User: Which surface of the target does this binder cover? The target is a YbgC/FadM family acyl-CoA thioesterase from Actinomycetota, and the binder is an 82-residue minibinder.

Target: MPDPSTSPSDFAFSHRIRVRFSETDAMGIVHHSRYLPYLEEARVAYLRHIGHPYSSLRDDGVDYAVLEAHVKYLKPLRFDDVVTVHLMVSAASRASFSMSYLLTVDDRVHATARTMHGCVNAEGRPIRMPRWLLEMAPRPD

Starting binder: DDDDDDDFPMEESLYLRGYLPRISFEYNGHEFRVDLDGDVVRAYADGEEYQVVEFNPDPFPSSAAVWARLEQIGFDFMRAFQ

Structure prediction before any mutation:
């Protein structure tokens, strides 16, 4: 997977998160493990924004499982930062979809990330990707 | 249009069998990777394997539980390497 863009204008959506004290160490620096929950919050917000809220997926017995994740840590996040998580669907197929993320504070780049997801039913069996999600991916060059 | 699970190609459906969950990080000039490989997790720094940790999710714990364990091993490895 290529590294995500570091240009906010390349992303389809953004979501803002204020860093809370409980997410930081004694020096006020966000624990590296907390970045993944920020990505998840942004994903949930995005699904709501495009009219496919996560709660509706769960009601239909559909979930997306994380298959792969990558985080590139460039600058620390700190208590009370307002983190803008920019995101887009970067690729989609019948078996999986991928998302790219850019995390900024005051337009400065702090991290990039990517995730890949598979679609599963309530029994945890893989199922085909919904067509609406395939439509979110950029067209091939 | 869509048929049930029996029409879904086997290779496209092999999430737990044929696809290995992976998490990776780039931090402080290093690249860290952890891969679930059957009943072990393998941890790499800059392409070199440093750890093999027993992990046996049999038959299929929830995807969230598998992922949470992989995250924990990965973050612990990255912290210890520093």

Reply: It covers the target strand around Val66 to Tyr73 and the helical patch of His32, Ser33 and Leu36. The binder's first strand pairs with that strand, while its helix lies across both areas. All structures and outcomes here are model predictions, untested by experiment.

User: What does E26D/E71F do to the binder?

Reply: It is predicted to be severely damaging. Originally, Glu26 forms a salt bridge with target Lys72, and Glu71 rests on target Leu36. The candidate has no reliable pose, so neither the shorter acid nor the bulky ring can be singled out.

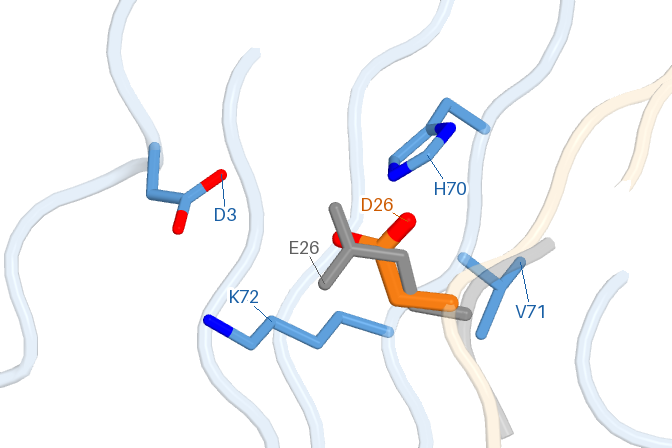
E26D near target Asp3, His70, Val71 and Lys72, with the old side chain gray, the new orange and target residues blue. Here and below, any dashes link polar atoms that lie close in one sampled model; the discussion ignores those that don't recur across predictions.

User: And F25V/M78D?

Reply: Predicted affinity falls sharply. Val25 still touches target Tyr73, as Phe25 does, but Asp78 gives up methionine's contact with target His32, and the binder shifts. Shrinking two hydrophobic side chains may undermine its seating.

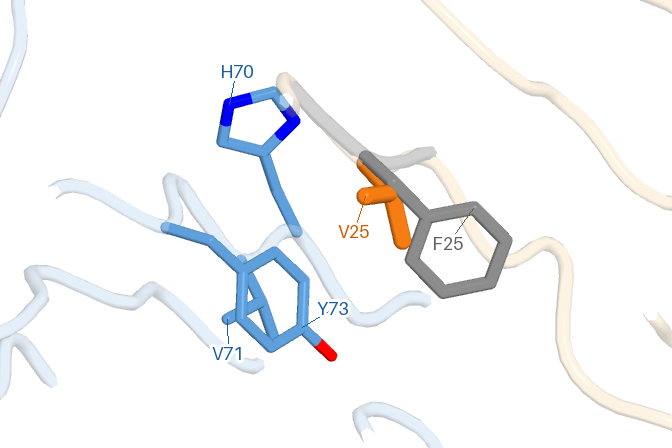
F25V beside target His70, Val71 and Tyr73.

User: What about F8L/E31R?

Reply: The pair is predicted to be advantageous and becomes the parent sequence. In the binder's loop, Phe8 only grazes target Arg94 and Pro126, whereas Leu8 settles against Pro126. Position 31 makes no stable contact either way, but Glu26 gains a hydrogen bond to target His70. Either mutation could be responsible.

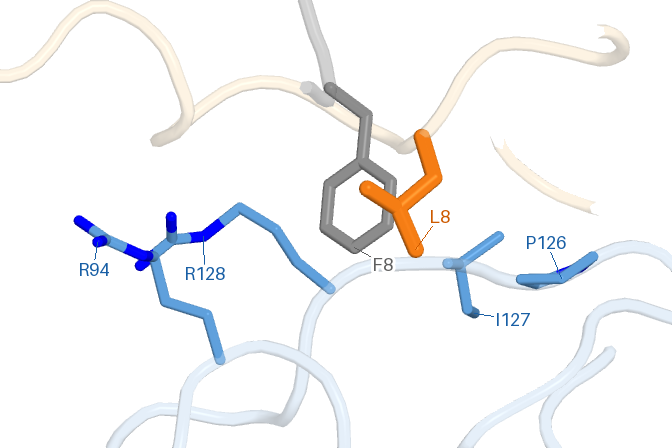
F8L among target Arg94, Pro126, Ile127 and Arg128.

User: How does D7L/F25I compare with that parent?

Reply: Predicted affinity is lower. Position 7 moves from target Ile127 to Arg125, and neighboring loop contacts rearrange. Ile25 still meets target Tyr73, though perhaps less snugly than an aromatic ring.

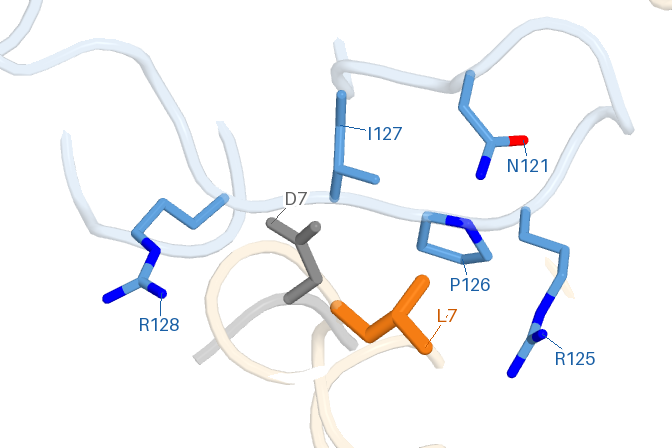
D7L near target Asn121, Arg125, Pro126, Ile127 and Arg128.

User: S13V/R31F?

Reply: This is predicted to be harmless, with no gain, so the parent stays. Val13 skims target Pro126 just as serine does. Phe31 adds contact with target His70, while the Glu26 salt bridge to target Lys72 disappears, suggesting that this bridge is dispensable.

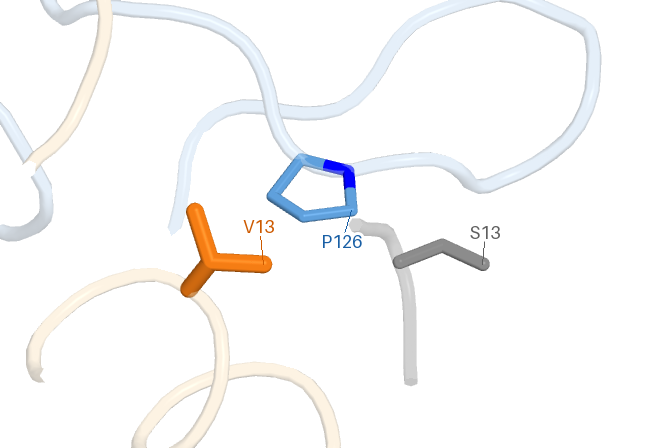
S13V near target Pro126, with the old binder laid onto the new pose.

User: What happens with E26G/W67E?

Reply: The candidate is far less likely to bind, by the model, and has no dependable pose. The parent's Trp67 spans target Val66 through Ala69, a broad contact that glutamate is unlikely to replace. Glycine also removes the side chain that reaches target His70 and may loosen the binder's strand.

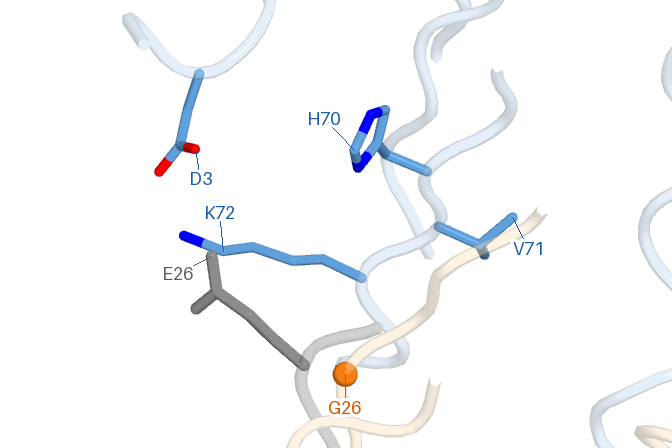
E26G beside target Asp3, His70, Val71 and Lys72.

User: And L8Y/E26Y?

Reply: Predicted affinity drops steeply. Tyr26 retains the backbone hydrogen bonds to target Val71 and Tyr73 but loses the His70 contacts and the Lys72 salt bridge. Tyr8 leaves target Pro126 for Arg128, so both sites may contribute.

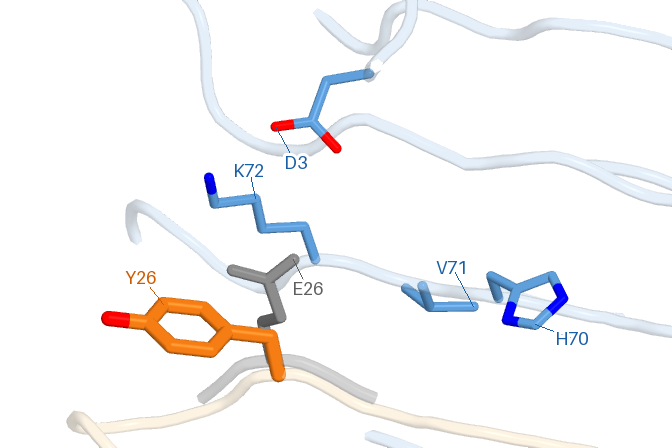
E26Y beside target Asp3, His70, Val71 and Lys72.

User: How about D6N/E26I?

Reply: These mutations are predicted to be very harmful. Asn6 loses only a glancing contact with target Arg128. Ile26 preserves the strand pairing and lies against target His70 and Lys72, but its hydrocarbon side chain makes neither hydrogen bond nor salt bridge, the likelier cause.

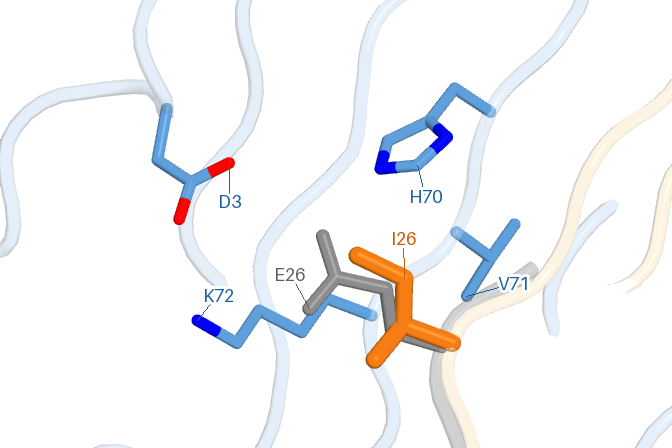
E26I beside target Asp3, His70, Val71 and Lys72.

User: What about D2Y/E26Q?

Reply: It is predicted to be tolerated, leaving the parent in place. Position 2 has no lasting contact before or after. Gln26 gives up the salt bridge and the nearby like charge of target Asp3, but keeps the hydrogen bond to target His70. Glutamate's length and hydrogen bonding seem to matter more than its charge.

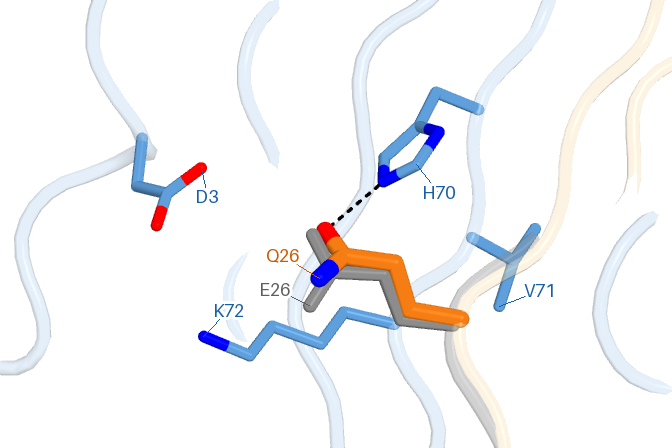
E26Q beside target Asp3, His70, Val71 and Lys72.

User: D5E/F75A?

Reply: Predicted affinity is much lower. The helix's Phe75 covers target His32, Ser33 and Leu36, whereas alanine reaches only Ser33, and the pose moves. Glu5 also lacks Asp5's salt bridge to target Arg94, but earlier candidates lose that without harm, which points toward the missing ring.

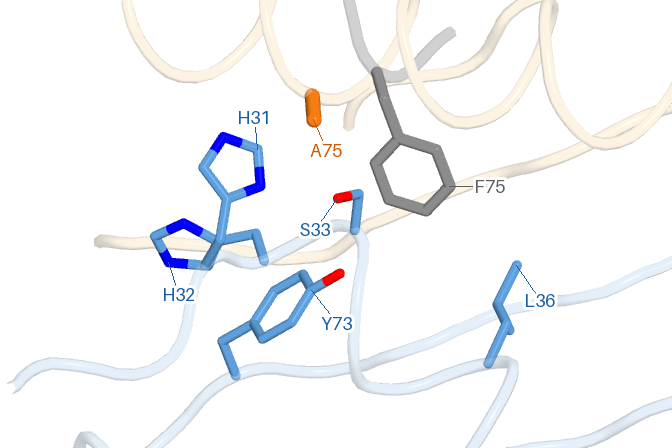
F75A facing target His31, His32, Ser33, Leu36 and Tyr73.

User: What does P21Q/R79E do?

Reply: Predicted affinity rises, and this becomes the parent sequence, carrying F8L/E31R along. In the first strand, Pro21 hardly reaches target Leu67; Gln21 sits against it and hydrogen bonds to the backbone of target Val66. Glu79 merely brushes target His31, where arginine has no stable contact. Position 21 is the more visible explanation, though the two are not separated.

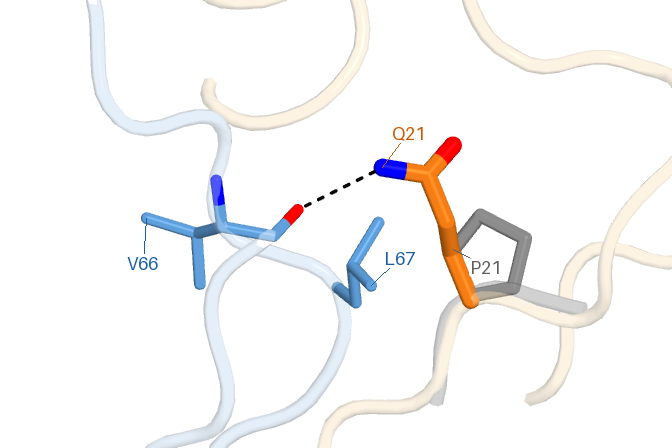
P21Q beside target Val66 and Leu67.

User: And D3W/E71F?

Reply: The combination is predicted to be strongly damaging. Binder position 3 goes from no stable contact to grazing target Ile127. Phe71 still meets target Leu36, but Gln21 loses its hydrogen bond to target Val66, and Trp67 leaves target Leu67. The ring may disturb how the helix sits.

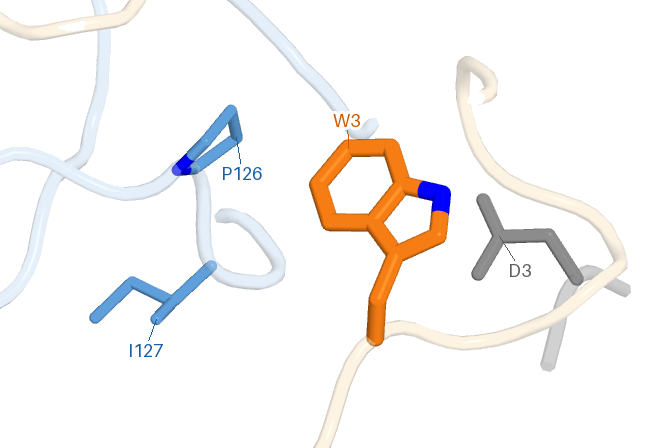
D3W near target Pro126 and Ile127, with the old binder laid onto the new pose.

User: How does Q21M/F75H fare?

Reply: Predicted affinity is essentially unchanged, so the parent stays. Met21 holds on to target Leu67 without the Val66 hydrogen bond. His75 loses target Leu36 but still covers His32 and Ser33, adding a hydrogen bond to His32. A polar ring can apparently serve here, though the mutations might offset each other.

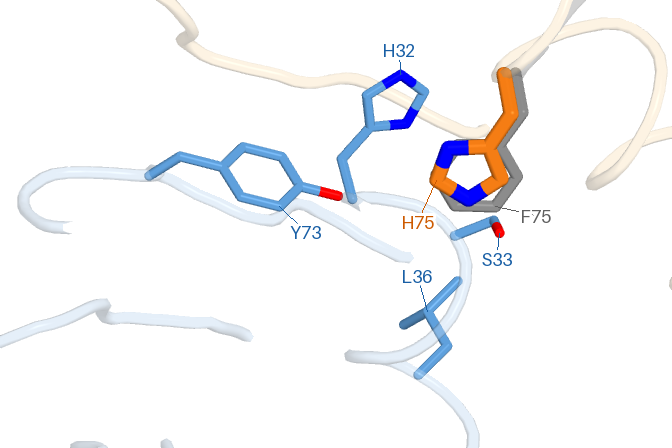
F75H facing target His32, Ser33, Leu36 and Tyr73.

User: L8E/R22F?

Reply: By the model, it is much less likely to bind. Leu8 nestles against target Ala95 and Pro126, a nonpolar spot that charged Glu8 hardly engages. Phe22 keeps the backbone bonds to target Leu67 and Ala69 and still touches Glu68, but lacks arginine's positive charge beside that acid. Either loss could matter.

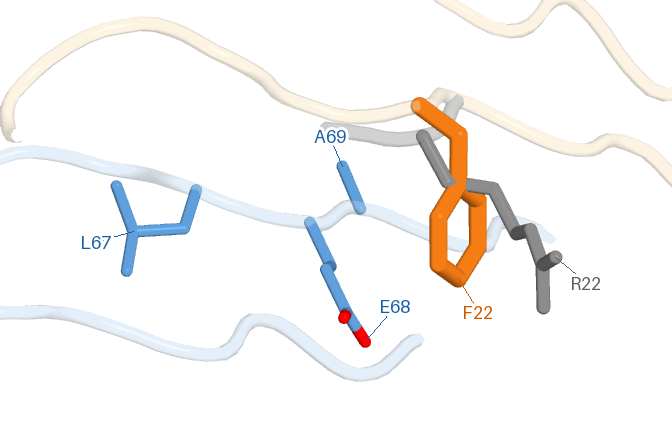
R22F beside target Leu67, Glu68 and Ala69.

User: What about E26K/Y27L?

Reply: It is predicted to be harmful. Lys26 gains a salt bridge with target Asp3, but sits near the like charge of target Lys72 and loses the His70 hydrogen bond. Leu27 touches target His32 and Tyr73 as tyrosine does, so the visible changes center on position 26.

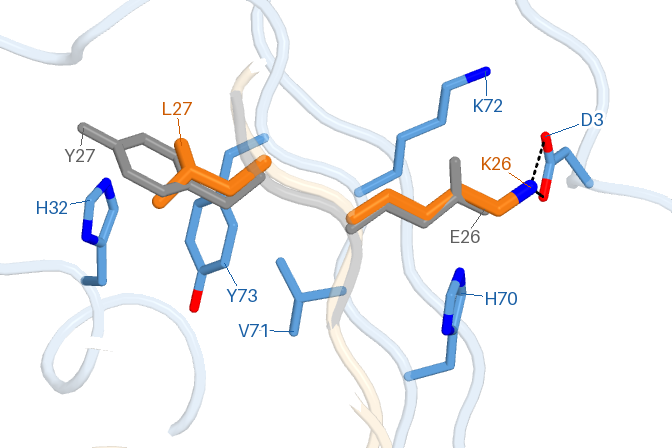
E26K/Y27L near target Asp3, His32, His70, Val71, Lys72 and Tyr73.

User: And S13G/F75S?

Reply: Predicted affinity falls a long way. Position 13 makes no stable contact in either form. Ser75 scarcely reaches target His32 and Ser33, abandons Leu36, and the binder shifts. As with alanine, a small side chain seems unable to fill this patch.

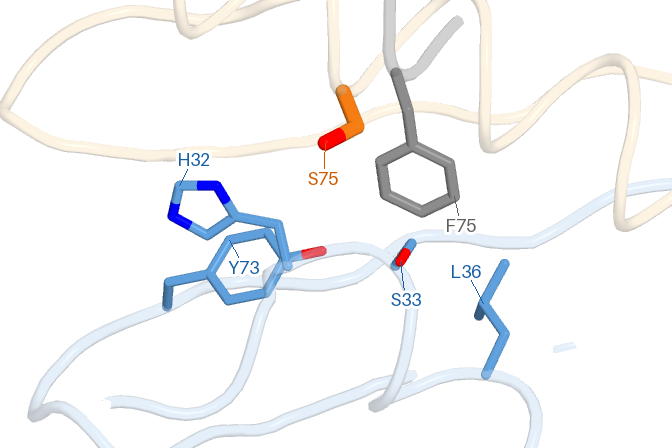
F75S facing target His32, Ser33, Leu36 and Tyr73.

User: What does D1G/E71H do?

Reply: It is predicted to be highly damaging. Position 1 has no stable contact either way. His71 keeps target Leu36 and adds Ser33, yet Gln21's bond to target Val66 and Trp67's contact with target Leu67 vanish. This echoes Phe71, hinting that rings fit poorly here.

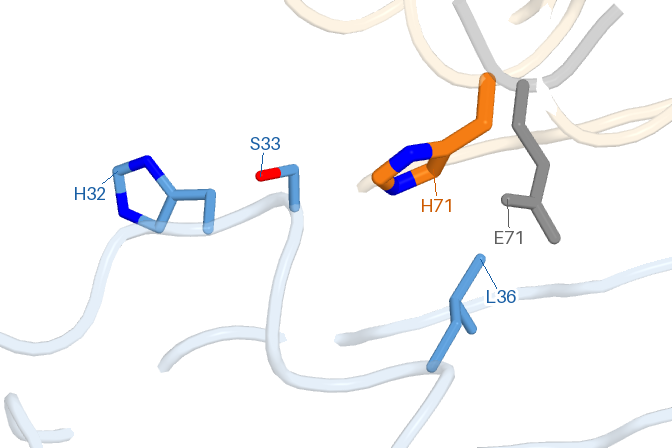
E71H facing target His32, Ser33 and Leu36.

User: Which design is best overall, and what does this target want?

Reply: The best carries F8L/P21Q/E31R/R79E, with predicted affinity far above the start and a confidently modelled interface.

Final binder: DDDDDDDLPMEESLYLRGYLQRISFEYNGHRFRVDLDGDVVRAYADGEEYQVVEFNPDPFPSSAAVWARLEQIGFDFMEAFQ

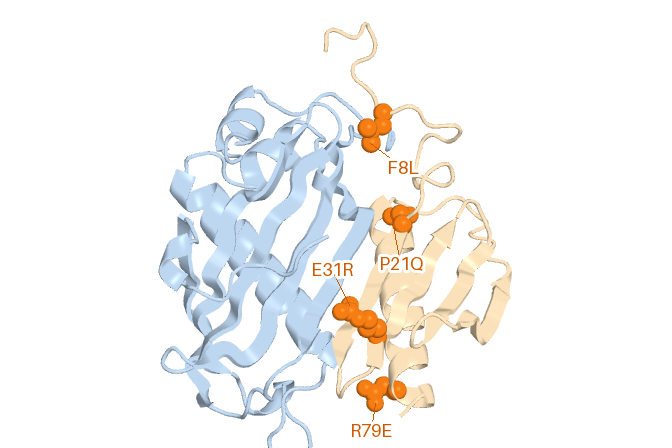
The whole final complex, with the target pale blue, the binder pale orange and side chains that differ from the start as orange spheres.

The predictions favor a binder strand whose residues 22, 24 and 26 pair with the backbone of target Leu67 through Tyr73. Along it, they favor glutamate or glutamine at 26 to hydrogen bond with target His70, and glutamine or methionine at 21 against target Leu67. In the loop, leucine at 8 suits target Ala95 and Pro126.

On the helix, they favor phenylalanine or histidine at 75 over target His32 and Ser33, with Glu71 against target Leu36. Trp67 and Met78, like the strand's Arg22, Phe25 and Tyr27, appear worth keeping. They disfavor small residues at 75, rings at 71, and short, hydrophobic or positive residues at 26. Because every mutation comes paired with another, these preferences remain inferences.